Client: I want to understand what makes a small antibody domain bind one particular protein better. What is the target?

Consultant: It is a phosphopantetheine-binding protein from unclassified Streptomyces, possibly one domain of a longer chain. Proteins of this family typically carry their phosphopantetheine arm on a conserved serine. The binder is a nanobody, a single antibody domain that makes contact mainly through three loops, CDR1, CDR2 and CDR3. Both the structures and the binding effects discussed here are computed, not measured.

Client: Here are the two sequences, each numbered sequentially from its first residue, so these are not standard antibody numbers.
Target: MVSSGNTVGGPTTEEMLRIIWQDVLEVPRVEYSDNFFDLGGHSVLLHTVREEMRTRMGADVPLTDLFTYPTIDAVAAHLRDQRGVSDGPVR
Starting binder: QVQLQESGGGLVEAGGSLRLSCLGSGLTSSLRLVGWFRQAPGKEREFVASIDISDPSTNYADSVKGRFTISRDNAKNTVYLQMSSLKPEDTAVYYCAGTWRRKPAVWGQGTQVTVSS

The predicted pose of the binder on its target:
Amino acid sequence: MVSSGNTVGGPTTEEMLRIIWQDVLEVPRVEYSDNFFDLGGHSVLLHTVREEMRTRMGADVPLTDLFTYPTIDAVAAHLRDQRGVSDGPVR
Amino acid sequence: QVQLQESGGGLVEAGGSLRLSCLGSGLTSSLRLVGWFRQAPGKEREFVASIDISDPSTNYADSVKGRFTISRDNAKNTVYLQMSSLKPEDTAVYYCAGTWRRKPAVWGQGTQVTVSS
Repeated sequence: MVSSGNTVGGPTTEEMLRIIWQDVLEVPRVEYSDNFFDLGGHSVLLHTVREEMRTRMGADVPLTDLFTYPTIDAVAAHLRDQRGVSDGPVR
Repeated sequence: QVQLQESGGGLVEAGGSLRLSCLGSGLTSSLRLVGWFRQAPGKEREFVASIDISDPSTNYADSVKGRFTISRDNAKNTVYLQMSSLKPEDTAVYYCAGTWRRKPAVWGQGTQVTVSS
């Protein structure tokens, strides 16, 4: 889902999230451990992040997950956990 | 460790007001932001309002701007959501949540608000 064969080793989940966050927050650089709200993010922008994740990554997560996991590292880990336990409820 | 508890929900007529409270032990250092969300039956939980703890800026969903006010009382470790001009569409379970720099957010249990027409 992160890569569909454009290049060998296409972008990781974290790299895609970084591109999305940089675009949505309009900042030149985001580190994986940066907190979304420290970078000038606010909760209204999470709707835009969610839509970008759906369209660019094929990832469909609730807004509450994006609020709950405020760093790229945490979101990426959460997405991986969902793949491993896709039968369980997601809040 | 932090625990959040919402209160203040209830039944109110359209046009009325309610104040929700989010009481949290440990609303202290490193807490970044407190948010209110709501979930109507059959819908996703949606953002309502948030307040930054260290730099008291606020944000509101368009649907509640001008009607709801978020505020805090640090002496009481409490964040408030003052809701005015309530509409039936505001009927939902309201949740508060706190975020930290390096930890997942903590969510409260929710408080029901029902606005009758």
Where does the binder sit?

Consultant: The site has two sides. One runs from the target's N35 through F37, D38 and the glycines G40 and G41 to H42, S43 and V44. The other runs from P62 to P70 and includes F67, T68 and Y69. The target's F37 and F67 offer greasy aromatic surface, D38 offers a negative charge, and R50 adds a positive one nearby. In the starting model, the binder's L33 rests against F37 and F67, while its R32 and R101 form salt bridges with D38. That design is the first reference, and each swap is judged against the reference of the moment.

Client: The first step is R101N+P104H, both in CDR3. What happens?

Consultant: This pair is predicted to bind more weakly, so the reference stays. R101 had a salt bridge with the target's D38 and a backbone hydrogen bond to N35, and P104 lay against Y69. The model gives no dependable placement for N101 or H104. Asparagine has no charge to offer D38, which probably matters, but the two swaps can't be separated.

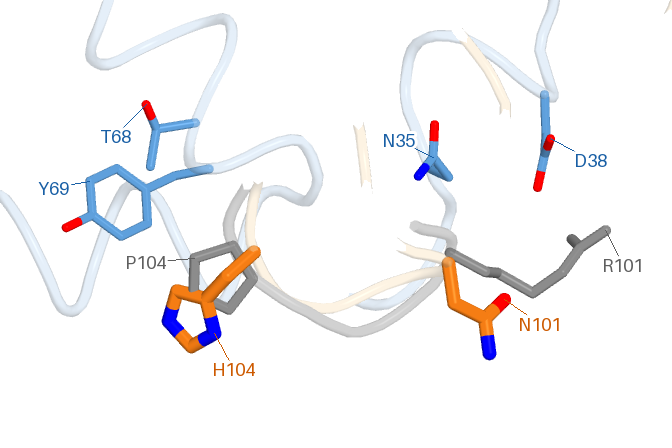
Close-up of R101N+P104H, with the old side chains gray, the new ones orange and the target's N35, D38, T68 and Y69 blue. Dashes in these pictures mark polar contacts in a single prediction; only those that persist from model to model count as bonds in the text.

Client: Next is R32F, in CDR1. Does it help or hurt?

Consultant: Neither, by the prediction: binding is expected to stay about the same, and R32 remains in the reference. The arginine's salt bridge with the target's D38 disappears, but F32 settles against N35 and D38. The new aromatic contact may roughly make up for the lost charge pairing.

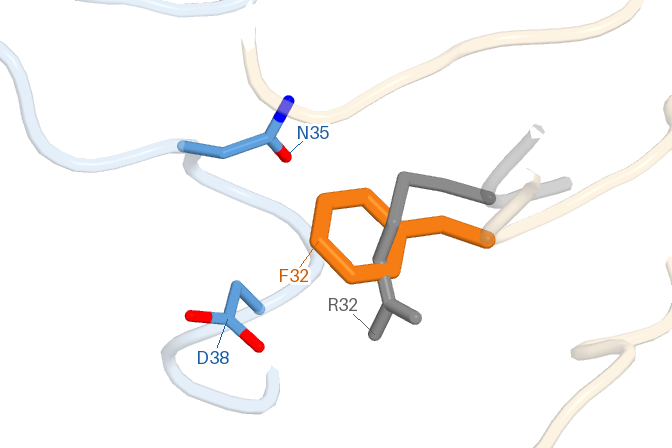
Close-up of R32F beside the target's N35 and D38.

Client: Then K103S, in CDR3?

Consultant: Little change is expected, and the reference keeps K103. Lysine only grazes the target's T68 and P70, and serine does the same. A side chain with so little contact probably has little to lose.

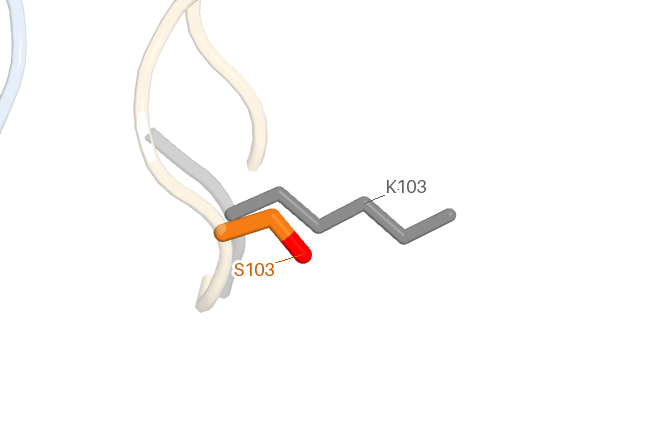
Close-up of K103S, with no target residue near enough to be drawn.

Client: What about L33N+S50N, one swap in CDR1 and one in CDR2?

Consultant: Together they are expected to hurt, so neither is kept. L33 sat against the target's F37 and F67, while S50 merely brushed S43. Neither asparagine is placed reliably in the new model. Polar asparagine is a poor match for two phenylalanines, so N33 is the likelier culprit, though the pair doesn't prove it.

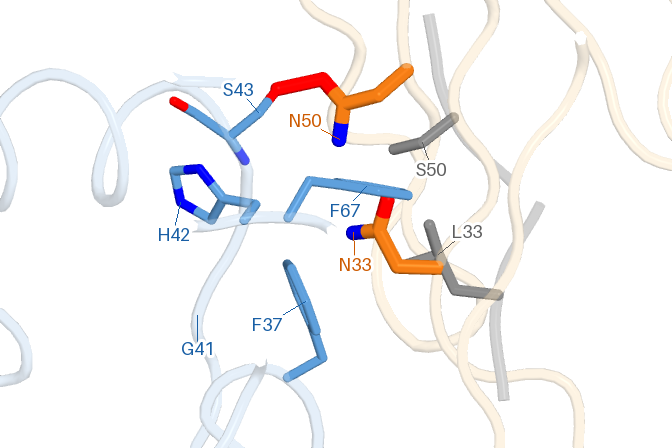
Close-up of L33N+S50N with the target's F37, G41, H42, S43 and F67.

Client: Now a single swap in CDR3, A97L. How does it fare?

Consultant: It is predicted to bind more weakly, and A97 stays. The alanine lies directly against the target's F67, whereas the position of L97 is uncertain. Leucine is just as greasy but larger, so the likely problem is size.

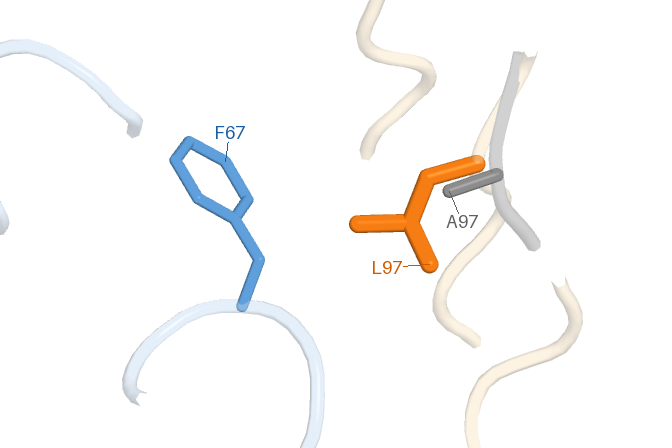
Close-up of A97L beside the target's F67.

Client: R32G+G35D changes two CDR1 positions. What is the prediction?

Consultant: Much weaker binding, so the reference is unchanged. R32 had its salt bridge with the target's D38, and G35 sat lightly by F67. No trustworthy placement comes out for either new residue. Glycine has no side chain with which to replace the arginine's contact, and D35 would bring a charge towards a greasy ring. Either could contribute, and the step doesn't say which dominates.

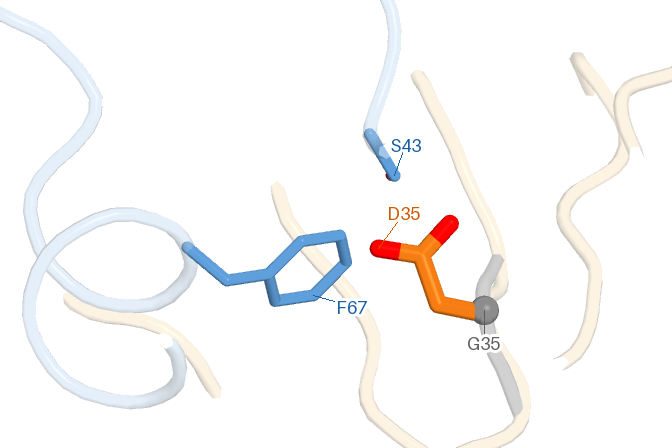
Close-up of G35D laid onto the earlier design's pose, with the target's S43 and F67.

Client: And D52R, in CDR2?

Consultant: This one is expected to help, and D52R becomes part of the reference. D52 had no lasting contact with the target. The side chain of R52 hydrogen-bonds to the backbone of the target's F37 and G41. Arginine is longer and rich in hydrogen-bonding groups, which probably lets it use a surface that aspartate left alone. As the only swap in this step, it can take the credit.

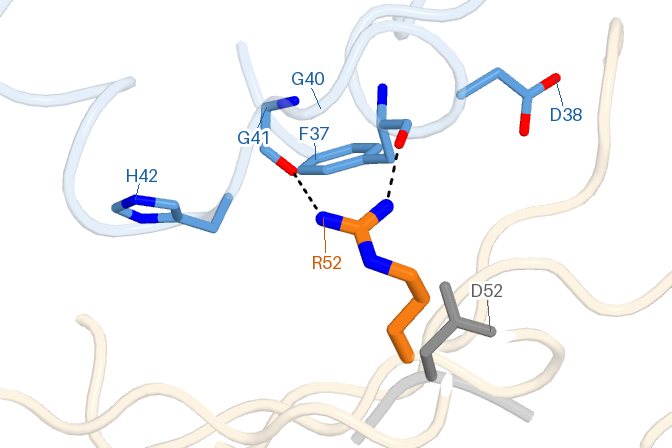
Close-up of D52R with the target's F37, D38, G40, G41 and H42.

Client: With R52 in place, what does G35P do in CDR1?

Consultant: It is predicted to bind more weakly, and G35 is retained. Oddly, P35 gains contact with the target's F67, where glycine only skimmed it. At the same time, the binder's W107 loses its own contact with F67. The proline may be too bulky for this spot, but the contacts alone don't settle the matter.

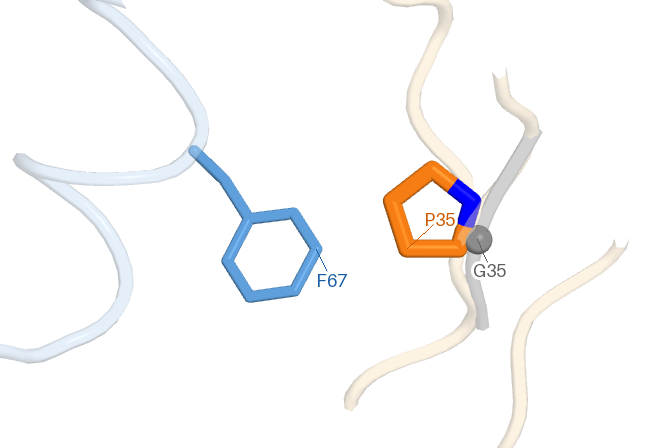
Close-up of G35P beside the target's F67.

Client: The next step has four swaps: S50Y+N59T in CDR2 and T99I+R102N in CDR3. Where does that lead?

Consultant: To much weaker predicted binding, and none of the four is carried forward. In the reference, N59 hydrogen-bonds to the target's H42 and also lies against H42 and V44. T99 touches F37, R102 hydrogen-bonds to the target's S33, and S50 has only slight contact with S43. The model can't place any of the replacements dependably. Several useful contacts are put at risk at once, so no single swap can be blamed.

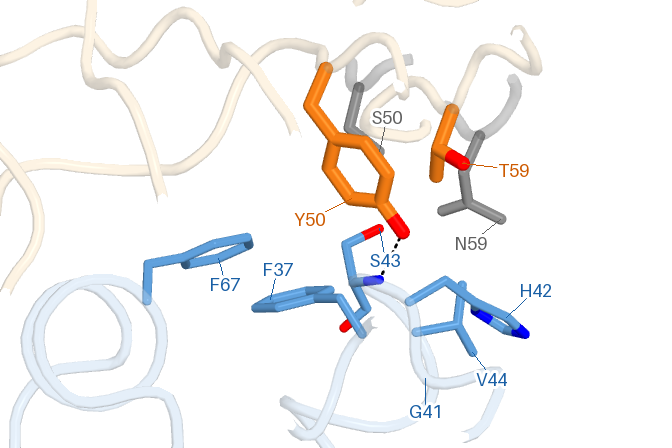
Close-up of S50Y+N59T with the target's F37, G41, H42, S43, V44 and F67.

Client: Another set of four, S50H+N59S+R102Y+A105I, covers CDR2 and CDR3. What does it do?

Consultant: It is expected to hurt badly, so the reference holds. Three of these positions were just described. The fourth, A105, lies against the target's F67 and T68 and shares a backbone-to-backbone hydrogen bond with T68. The new side chains again have no reliable placement. Isoleucine is bulkier than alanine and may crowd that close contact, but the other swaps could be responsible as well.

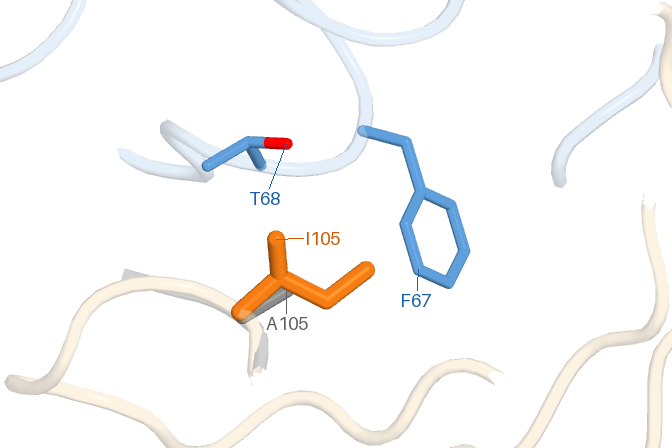
Close-up of A105I laid onto the earlier design's pose, with the target's F67 and T68.

Client: How about N59G+W100N, one in CDR2 and one in CDR3?

Consultant: Binding is predicted to hold roughly level, and the reference doesn't change. G59 gives up most of the asparagine's contact with the target's H42 and V44. At position 100, the backbone hydrogen bond to the target's N35 survives. The binder's backbone makes that bond, which may be why the large tryptophan side chain can go at little cost.

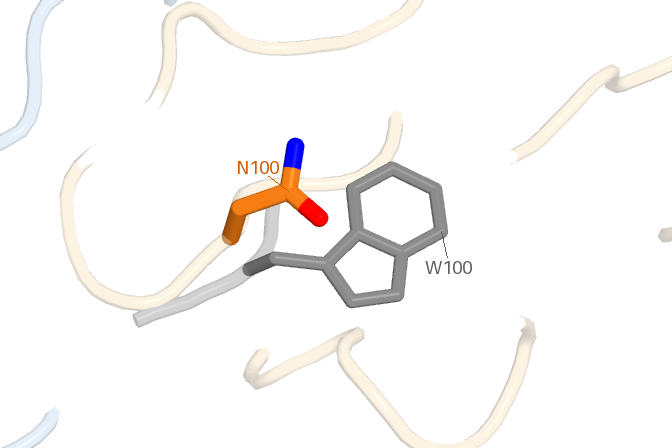
Close-up of W100N, with no target residue near enough to be drawn.

Client: Next, R32T+R52W, in CDR1 and CDR2?

Consultant: The pair is predicted to bind more weakly, and both arginines stay. T32 loses the salt bridge with the target's D38 and hardly reaches the surface. W52 keeps a side-chain hydrogen bond to the backbone of F37 and gains contact with F37, G41 and H42, but its bond to G41 is gone. S50 picks up a hydrogen bond to S43, while W107 loses contact with F67. Small, uncharged threonine is probably a poor stand-in for R32, though the share due to W52 is unknown.

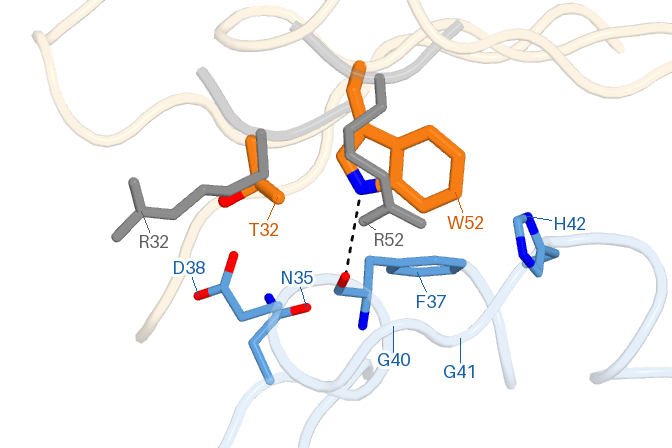
Close-up of R52W+R32T with the target's N35, F37, D38, G40, G41 and H42.

Client: L33Y+W100S returns to two positions already seen, in CDR1 and CDR3. What now?

Consultant: This pair is expected to help, and both swaps join the reference. Y33 keeps the leucine's contact with the target's F37 and F67, adds H42, and makes a side-chain hydrogen bond to the backbone of S43. S100 keeps the backbone hydrogen bond to N35, although W107 loses contact with F67. Tyrosine is aromatic and also carries a hydroxyl, so it suits a place where greasy and polar surfaces meet. That makes Y33 the likelier source of the gain, but the step doesn't isolate it.

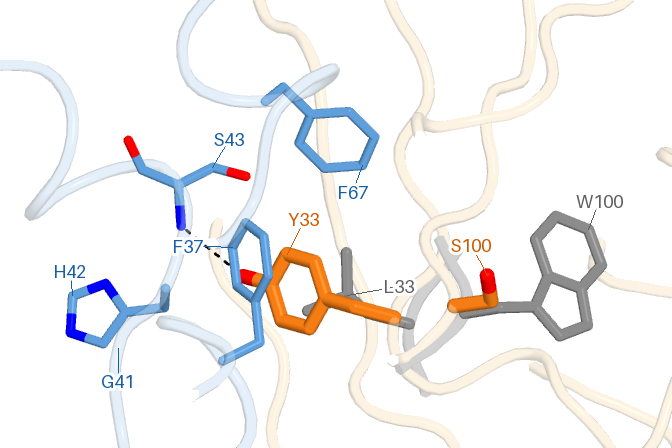
Close-up of L33Y+W100S with the target's F37, G41, H42, S43 and F67.

Client: From that new reference, what about S29R+T99I, in CDR1 and CDR3?

Consultant: Much weaker binding is predicted, and both swaps are dropped. S29 had no lasting contact with the target, while T99 lay against F37 and F67. Neither new residue is placed dependably. Greasy isoleucine should not be out of place beside two phenylalanines, so the contacts leave this result unexplained.

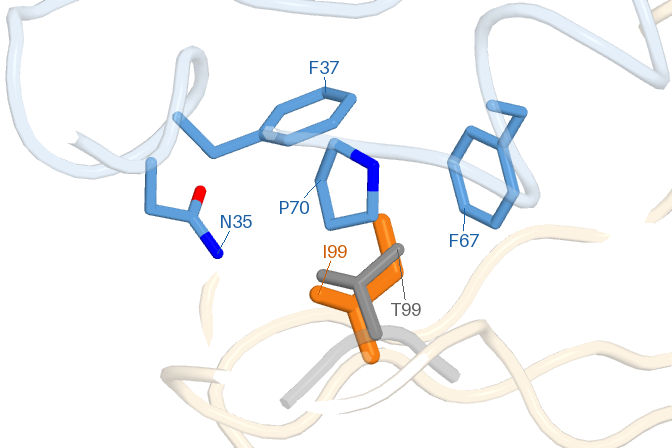
Close-up of T99I with the target's N35, F37, F67 and P70.

Client: R32F+S54R+T99I+K103G spans all three CDRs. Does it help or hurt?

Consultant: It is predicted to bind more tightly, and all four swaps enter the reference. F32 trades the salt bridge for contact with the target's N35, F37 and D38. I99 keeps the threonine's place against F37 and F67. R54 reaches nothing lasting, and G103 has as little contact as the lysine had. Elsewhere, Y33 gains a hydrogen bond to S43, R101 forms a salt bridge with D38, and P104 touches T68. Extra greasy contact from F32 and I99 may contribute, but the credit belongs to the set.

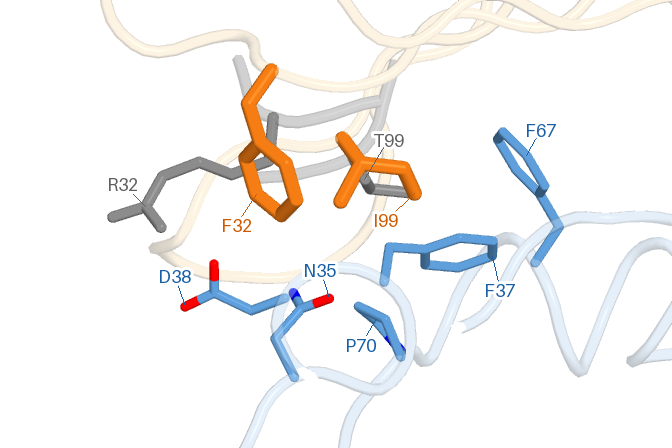
Close-up of T99I+R32F with the target's N35, F37, D38, F67 and P70.

Client: Then L31F, in CDR1?

Consultant: No real change is expected, so L31 stays in the reference. Neither leucine nor phenylalanine makes a steady contact with the target here. An aromatic ring probably brings little if it has nothing to rest against.

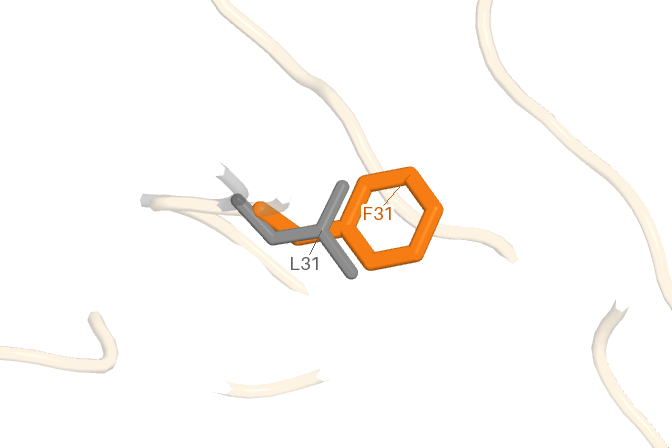
Close-up of L31F, with no target residue near enough to be drawn.

Client: And D55S, in CDR2?

Consultant: Binding is predicted to be about equal, and the reference keeps D55. The residue has no lasting contact with the target before or after. Removing its negative charge seems to matter little at this distance.

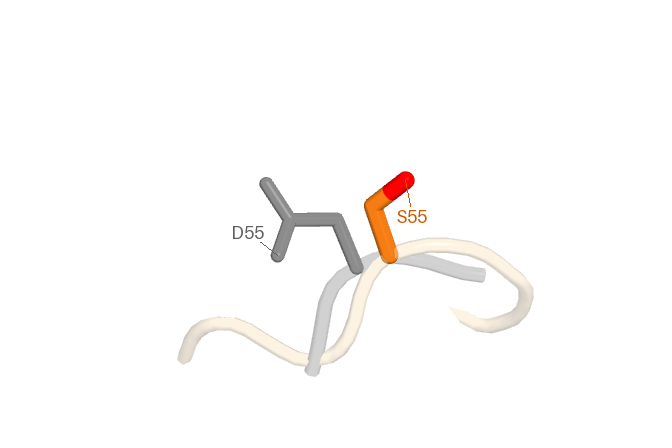
Close-up of D55S, with no target residue near enough to be drawn.

Client: G35K+S50N+A97S+G98W touches all three CDRs. What is expected?

Consultant: A large loss of binding, so nothing is carried forward. G35 and G98 both sit lightly by the target's F67, A97 lies against it, and S50 is close to S43. None of the new residues has a reliable placement. Larger side chains at 35 and 98 may crowd the area around F67, but four swaps at once leave the cause open.

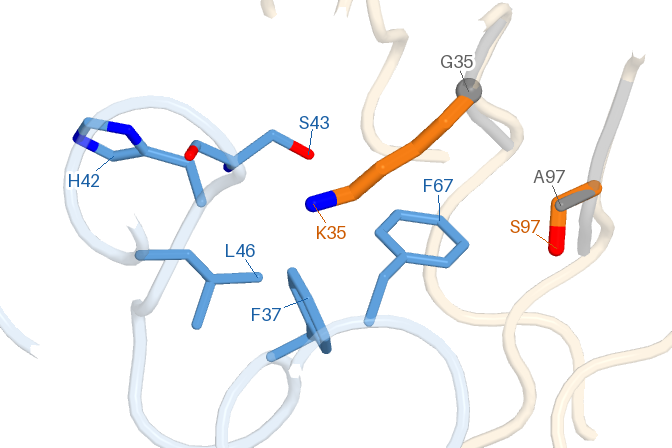
Close-up of G35K+A97S laid onto the earlier design's pose, with the target's F37, H42, S43, L46 and F67.

Client: What about S29R+D55S, in CDR1 and CDR2?

Consultant: Predicted binding is essentially unchanged, and the reference stays as it is. Neither position has a steady target contact in either version. Both probably lie too far out for a change of charge to count for much.

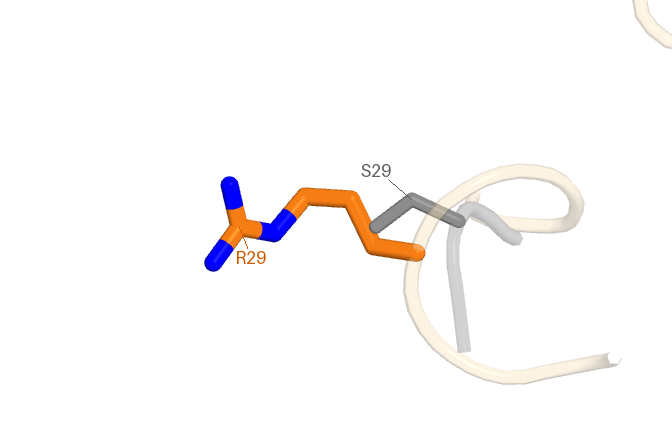
Close-up of S29R, with no target residue near enough to be drawn.

Client: That was the last step. Which design is the overall best?

Consultant: It is the reference set by R32F+S54R+T99I+K103G, which also carries D52R and L33Y+W100S. It is predicted to bind much more tightly than the starting design, with moderate confidence in the modelled interface. Whether it truly binds is unknown.
Best design: QVQLQESGGGLVEAGGSLRLSCLGSGLTSSLFYVGWFRQAPGKEREFVASIRIRDPSTNYADSVKGRFTISRDNAKNTVYLQMSSLKPEDTAVYYCAGISRRGPAVWGQGTQVTVSS

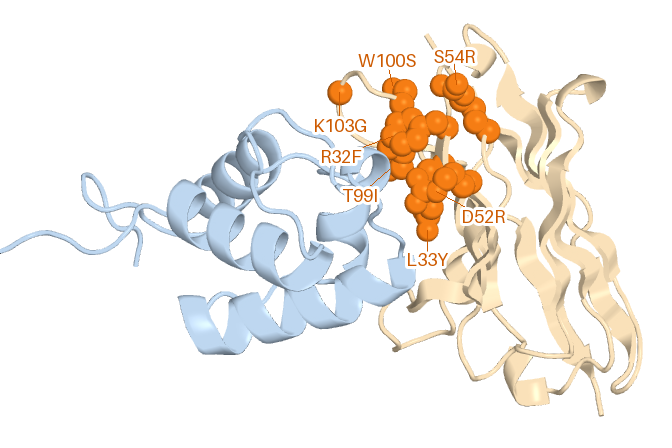
The whole final complex, with the target pale blue, the binder pale orange and the side chains that differ from the start shown as orange spheres.

Client: So what does this target want from a binder?

Consultant: The predictions favor a greasy, largely aromatic centre with polar contacts around it. At position 33, facing the target's F37 and F67, tyrosine looks best because it also reaches S43. Leucine serves, while asparagine appeared only in a weaker pair.

Position 32 should make real contact near D38. Arginine does so by charge and phenylalanine by packing, with similar predicted results when swapped alone. Glycine and threonine both came in weaker pairs. R101 can also supply the positive charge for D38, and it is worth keeping.

Position 52 has the clearest single gain: a long arginine that hydrogen-bonds to the backbone of F37 and G41. Tryptophan there was tried only alongside R32T, and that pair looked weaker.

Close to F67, small residues are favored. Leucine at 97 and proline at 35 each looked worse on their own. Keeping A105 and G98 small is sensible too, though larger residues there were tested only within sets.

Some questions stay open. Isoleucine at 99 appears in two much weaker sets and one better one, so its effect depends on its company or is hidden by it. N59 touches H42 and V44, yet glycine there was tolerated alongside W100N. At position 100, the backbone bond to N35 persists with tryptophan, asparagine or serine.

Positions 31, 55 and 103 tolerate change and offer little to gain. Position 29 may be similar, although S29R also appeared in one much weaker pair. The framework contacts, such as E44 with the target's R50 and W107 with T68, were never varied, so the cautious choice is to leave them alone.

Above all, avoid bulk beside F67, polar side chains facing the two phenylalanines, and the loss of contact around D38 with nothing to replace it.